Tuning a nanobody against a MerR family regulator

The surface this nanobody covers is a patchwork of helices, loops and a little strand on a MerR family transcriptional regulator from Bdellovibrionales. It mixes hydrophobic side chains and accessible backbone with polar and charged groups.

Target sequence: MSMGKVKETMSIGTLSKQTGIGIETIRFYERLGLVVPIGRKSSGYRIFDDGSLKALGFIKHAKELGFSLNEIQELLSLKADKKSKCQNVQVKAATQLESVNEKIKNLERIKTTLTTLIQQCKQRKTNSECPILDALEYEEKL

Starting nanobody: DVQLQESGGGLVQAGGSLRLSCAASGSISGMITVGWWRQAPGKEREFVARIYLGDDTALADSVKGRFTISIDSAENTLALQMNRLKPEDTAVYYCFAARGRYYWGQGTQVTVSS

Backbone model:
């Protein structure tokens, strides 16, 4: 049985309240075509539907996981391509995973650097008043 | 970049039908949103219909039950079937596709005579 749901319409303010995403950020996503209004009220205000809530939720969750906006668009594009074979989707998802793994490696390197600098401060190194500030000033100490 | 080209516009009597087509130079299946907007003389561009993620379809209230939007992935085209046309449907119809930015066609004129 096909489910013929009546889609609720909502304002950008309602979208913002329900998603926790600021109105200006929702307008930015609209300009990128990530959220598209489904019409206007006679007063001129844009109206949106439940699809917009789902779209904003997807974006919000992906950003919370550290995906960039470009990567989120690629994930949505993979979802949009209904004729992609599973292997084609897997290949595109693997590219996204590789980007995430690189970010993890960079964050681990940053963690190691900060750990080392904090340790140097605790050992009261006498060749610098503050090793952390010194390292931030000179690229070779990072 | 994706280039979009509309076709199928023209003059039609009220109550008649037209089918607009939008050919894309790049894959339309990978677009996040595709659809149609229209602009009547002296008015702002207004939403007509869109497909989100290939299957989530929405139409403006003014065209629900009369217009149908679809993707033909094999032909790499977006279509708008317009039935029971009214004089107030007279406008330039623009195809759009979006992924990171909007891509717009140049528009096709639809004129509905009473």
């Amino acid at each position: 049985m096909s489910m013929g749901k009546v889609k609720e319409t909502m304002s950008i303010g309602t979208l913002s309240k329900q998603t926790g995403i600021g109105i200006e950020t929702i307008r930015f996503y609209e300009r990128l075509g990530l959220v598209v209004p489904i019409g206007r009220k006679s007063s001129g205000y844009r109206i949106f539907d439940d699809g917009s809530l789902k779209a904003l939720g997807f974006i919000k969750h992906a950003k919370e996981l550290g995906f960039s906006l470009n990567e989120i668009q690629e994930l949505l594009s993979l979802k949009a391509d209904k004729k992609s074979k599973c292997q084609n989707v897997q290949v595109k998802a693997a590219t996204q995973l590789e980007s995430v793994n690189e970010k993890i490696k960079n964050l681990e390197r940053i963690k190691t650097t900060l750990t080392t600098l904090i340790q140097q401060c605790k050992q009261r190194k006498t060749n610098s008043e503050c090793p952390i500030l010194d390292a931030l000033e000179y690229e070779e100490k990072l | 970049d994706v280039q979009l080209q509309e076709s199928g516009g023209g003059l039609v009597q009220a109550g008649g039908s037209l089918r607009l087509s939008c050919a894309a130079s790049g894959s339309i299946s990978g677009m996040i949103t595709v659809g149609w907007w229209r602009q009547a003389p002296g008015k702002e561009r207004e939403f007509v219909a869109r497909i989100y993620l290939g299957d989530d379809t929405a139409l403006a209230d003014s065209v629900k039950g009369r217009f149908t939007i679809s993707i033909d992935s094999a032909e790499n085209t977006l279509a708008l079937q317009m039935n029971r046309l009214k004089p107030e449907d007279t406008a330039v119809y623009y195809c759009f596709a979006a992924r990171g930015r909007y891509y717009w066609g140049q528009g096709t004129q639809v004129t509905v005579s009473s």

At the outset, binder loops CDR1, CDR2 and CDR3 all meet the target, helped by framework residues Trp37 and Phe47. Numbering runs sequentially along each chain. Each step mutates the current lead, the best binder so far. All structures and outcomes here are computed predictions, with no experiment behind them.

The first step pairs Ser29→Tyr in CDR1 with Gly54→Leu in CDR2, and the design ranks worse. Ser29 grazes target Ala80 and Asp81, whereas tyrosine finds no lasting partner. Leucine settles against target Ala80, but binder Arg99 stops leaning on target Ser77. This pairing cannot show which mutation is responsible.

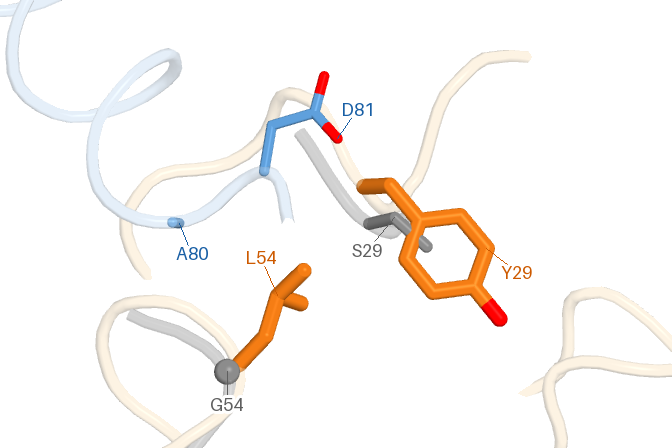
Ser29→Tyr and Gly54→Leu, with old side chains in gray, new ones in orange, and target Ala80 and Asp81 in blue. Here and below, any dashes link polar atoms that lie close in one sampled model; the text goes by what most predictions agree on, which may be fewer bonds.

Gly30→Asp in CDR1 with Gly100→Ile in CDR3 is predicted to impair binding. Both glycines hydrogen-bond through their backbones, Gly30 to target Ser77 and Gly100 to target Leu32 and Gln73. The variant cannot be placed reliably, perhaps because an added side chain obstructs one of these close approaches.

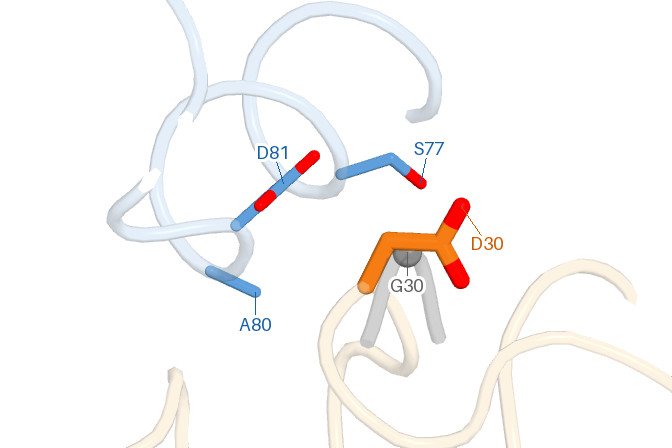
Gly30→Asp with target Ser77, Ala80 and Asp81.

Ser29→Asn leaves the ranking essentially unchanged. The slightly longer polar side chain rests against target Asp81, which serine only brushes, but the closer contact brings no clear advantage and is not kept.

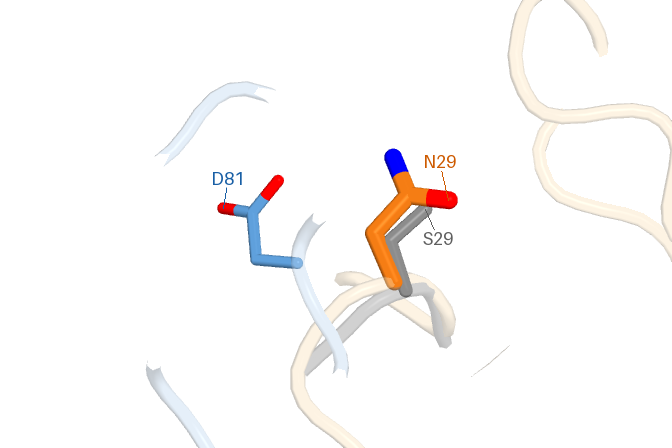
Ser29→Asn beside target Asp81.

With Gly30→His in CDR1 and Arg101→Trp in CDR3, the modelled interface deteriorates. In the current lead, Gly30 bonds to target Ser77 and Arg101 just reaches target Leu32. The variant has no dependable pose. Both designs replacing Gly30 fare worse, suggesting limited room there, though each carries another mutation.

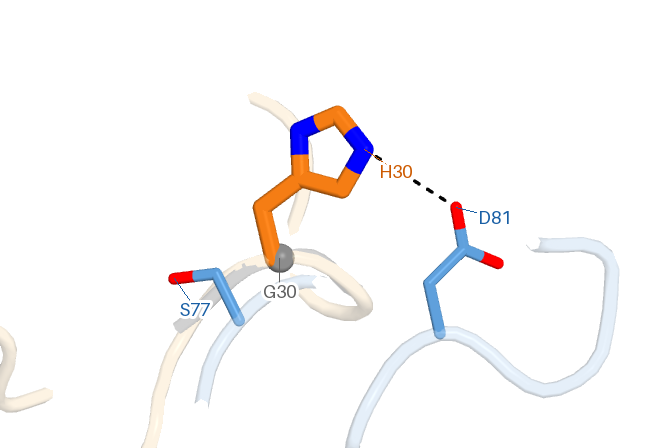
Gly30→His with target Ser77 and Asp81.

On its own, Gly54→Leu ranks worse. Leucine turns a glancing contact with target Ala80 into a firm one, but binder Leu53 loses its packing against target Lys79, as does binder Arg99 against target Ser77. The bulk seems to unsettle other contacts, and could be enough to explain the first step.

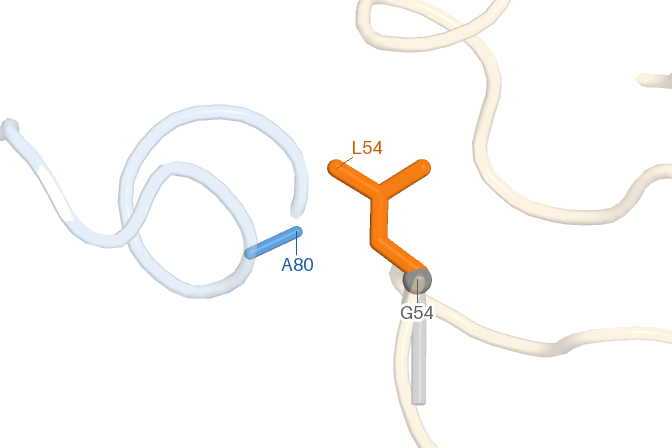
Gly54→Leu beside target Ala80.

Combining Ser29→Gly in CDR1 with Arg50→Lys in CDR2 makes little difference to predicted binding. Gly29 gains a backbone hydrogen bond to target Asp81. Lysine preserves the salt bridge to target Asp49, lies against target Val36 and Ile38, and bonds to that valine's backbone. Either positive side chain appears workable, and the starting design remains the current lead.

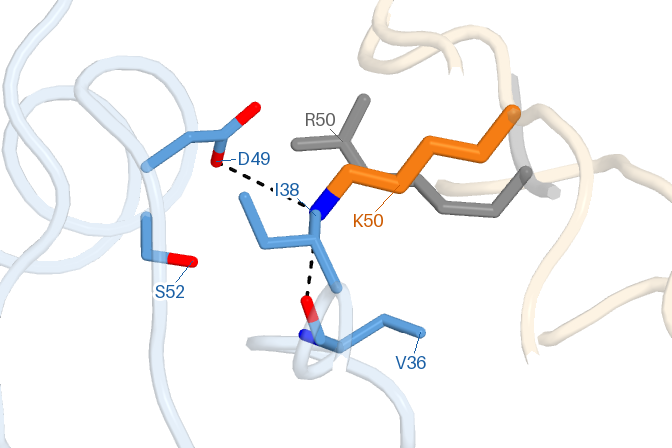
Arg50→Lys with target Val36, Ile38, Asp49 and Ser52.

Thr33→Arg in CDR1 is predicted to impair binding severely. Compact threonine does double duty, hydrogen-bonding to the backbone of target Gly33 while nestling against target Val36. With arginine, no convincing complex emerges. A long, charged side chain probably cannot reproduce that short-range fit.

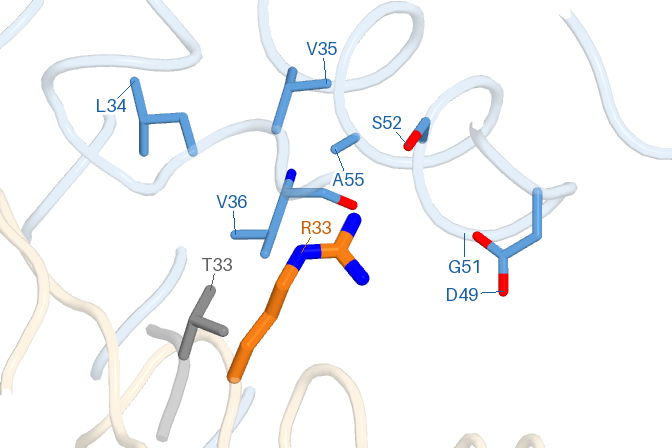
Thr33→Arg amid target residues including Leu34, Val35, Val36 and Asp49.

Arg99→Tyr and Tyr102→Gln, both in CDR3, together improve the modelled interface. Tyr99 gives up arginine's hydrogen bond to target Ser77 but lies against both that residue and target Gln73. Gln102 keeps the bond to the backbone of target Glu30 while shedding the old ring's contacts with target Arg31 and Gly33. Binder Gly100 also loses its bond to target Leu32. A flat ring along the helix may outweigh these losses, but neither mutation is tested alone. Both enter the current lead.

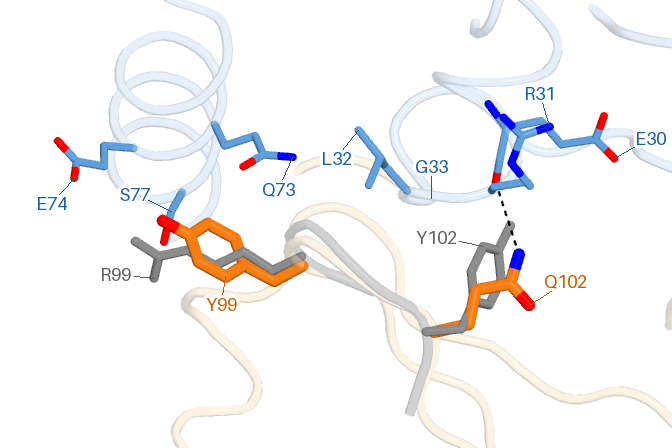
Arg99→Tyr and Tyr102→Gln with target Glu30 through Gly33, Gln73, Glu74 and Ser77.

After Leu59→Ser in CDR2, the design ranks about the same. Neither side chain makes lasting contact with the target, which likely explains the indifference. Leucine stays.

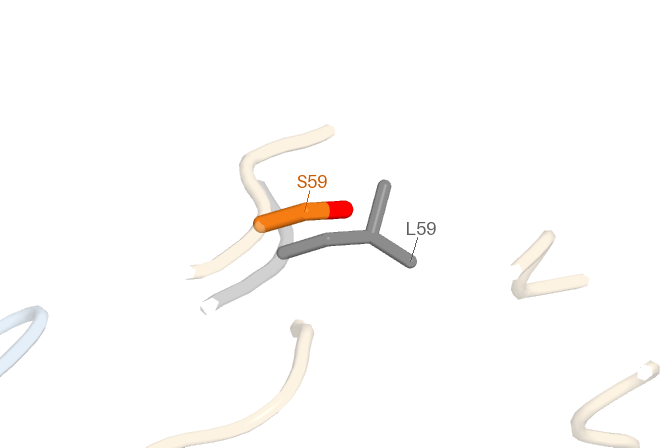
Leu59→Ser, with no target residue near enough to draw.

Gly54→Trp in CDR2 ranks far worse. Glycine only skims target Ala80 and Lys82, while tryptophan presses against target Ala55, Leu76 and Lys79. Those residues already partner binder Tyr52 and Leu53, so the large ring may compete with its own neighbours. As with leucine here, added contact does not make a better design.

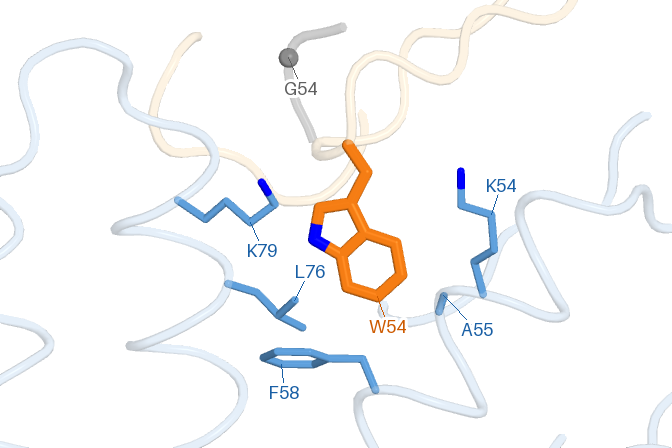
Gly54→Trp near target Ala55, Phe58, Leu76 and Lys79, with the old binder laid onto the new pose.

Tyr99→Trp in CDR3 is predicted to impair binding. Tryptophan stays against target Ser77 and hydrogen-bonds to it, but trades target Gln73 for Glu74. Tyrosine's size or its contact with target Gln73 may matter more than that bond, though the contacts do not settle it.

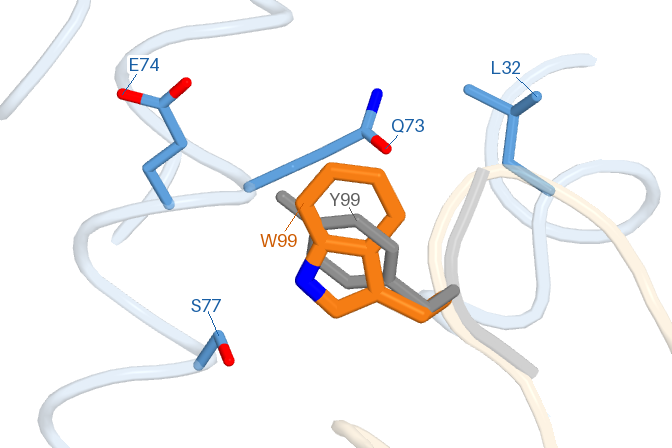
Tyr99→Trp with target Leu32, Gln73, Glu74 and Ser77.

With Leu53→Glu in CDR2, the modelled interface deteriorates sharply. Leucine sits among target Leu76, Lys79 and Ala80, and the glutamate variant finds no trustworthy placement. Despite the lysine's positive tip, this patch is largely hydrocarbon, where burying a charge is probably costly.

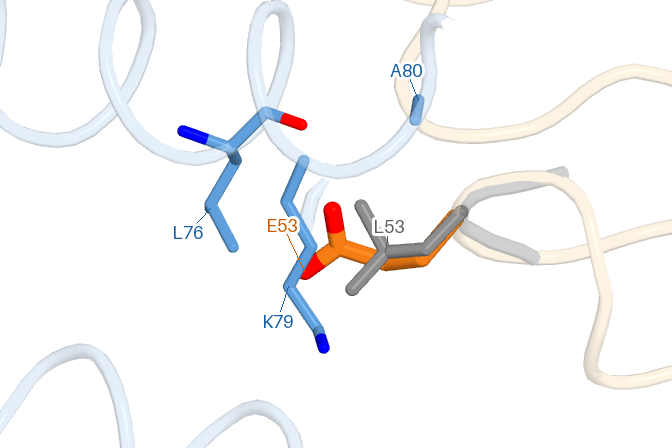
Leu53→Glu laid onto the earlier design's pose, with target Leu76, Lys79 and Ala80.

Ala98→Gly in CDR3 ranks better. Removing the methyl group reduces packing against target Gly33 to a light touch, yet binder Gly100 regains its backbone hydrogen bond to target Leu32, and binder Arg101 forms one too. The smaller, more flexible residue plausibly lets the backbones align. Gly98 is carried forward.

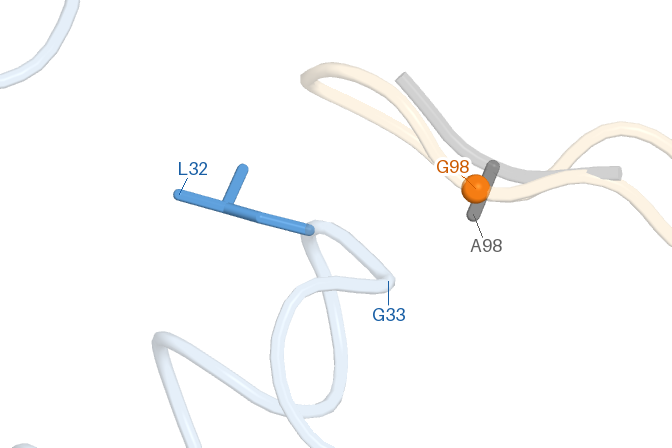
Ala98→Gly beside target Leu32 and Gly33.

Pairing Leu53→Phe with Ala58→Tyr, both in CDR2, is predicted to improve binding. Phenylalanine retains leucine's partners, target Leu76, Lys79 and Ala80, and adds target Ala55. Tyrosine rests on target Ile38 and Asp49, which alanine hardly reaches. Meanwhile, binder Tyr52 leaves target Ala55 for Val35 and Val36, bonding to the latter's backbone. The rings appear to cover the surface more fully, though their separate contributions are unknown. Both join the current lead.

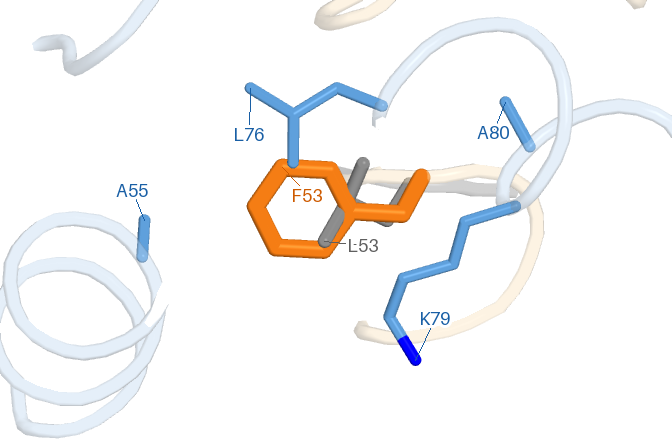
Leu53→Phe with target Ala55, Leu76, Lys79 and Ala80.

Ser29→Ala in CDR1 with Phe96→Val in CDR3 ranks far worse. In the current lead, Ser29 shares a backbone hydrogen bond with target Asp81 and Phe96 covers target Val36, but the variant's placement is uncertain. Since position 29 tolerates other small residues in earlier steps, losing the ring is the likelier cause, though it is not isolated.

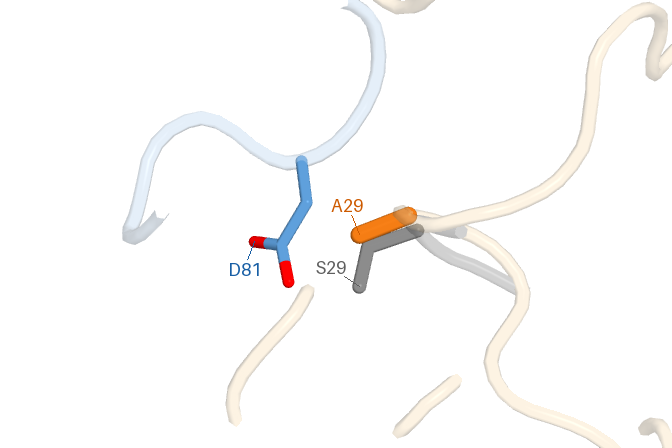
Ser29→Ala laid onto the earlier design's pose, with target Asp81.

The best design overall carries Leu53→Phe, Ala58→Tyr, Ala98→Gly, Arg99→Tyr and Tyr102→Gln. It ranks far better than the start, and its interface is predicted with confidence.

Final nanobody: DVQLQESGGGLVQAGGSLRLSCAASGSISGMITVGWWRQAPGKEREFVARIYFGDDTYLADSVKGRFTISIDSAENTLALQMNRLKPEDTAVYYCFAGYGRQYWGQGTQVTVSS

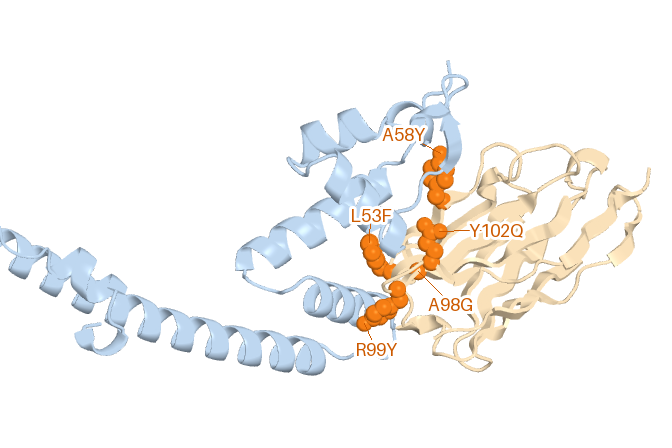
The final complex, with the target in pale blue, the binder in pale orange and side chains that differ from the start as orange spheres.

For this target, the predictions favor a binder that combines hydrophobic coverage with close backbone contact. Around target Leu76, that means binder Ile32 and a hydrophobic residue at 53, phenylalanine in the best design. Over target Val36 and Ile38, it means the binder's aromatic Trp37, Phe47, Tyr52, Tyr58 and Phe96, with compact Thr33 and a positive charge at 50 facing target Asp49. In CDR3, the favored arrangement has glycine at 98, the backbones of 100 and 101 bonded to target Leu32, tyrosine at 99 against target Gln73 and Ser77, and a hydrogen-bond donor at 102 for the backbone of target Glu30.

The predictions argue against bulk at binder position 54, arginine at 33, glutamate at 53 and tryptophan at 99. More tentatively, since the evidence comes from paired mutations, they favor leaving binder Gly30, Phe96 and Gly100 as they are.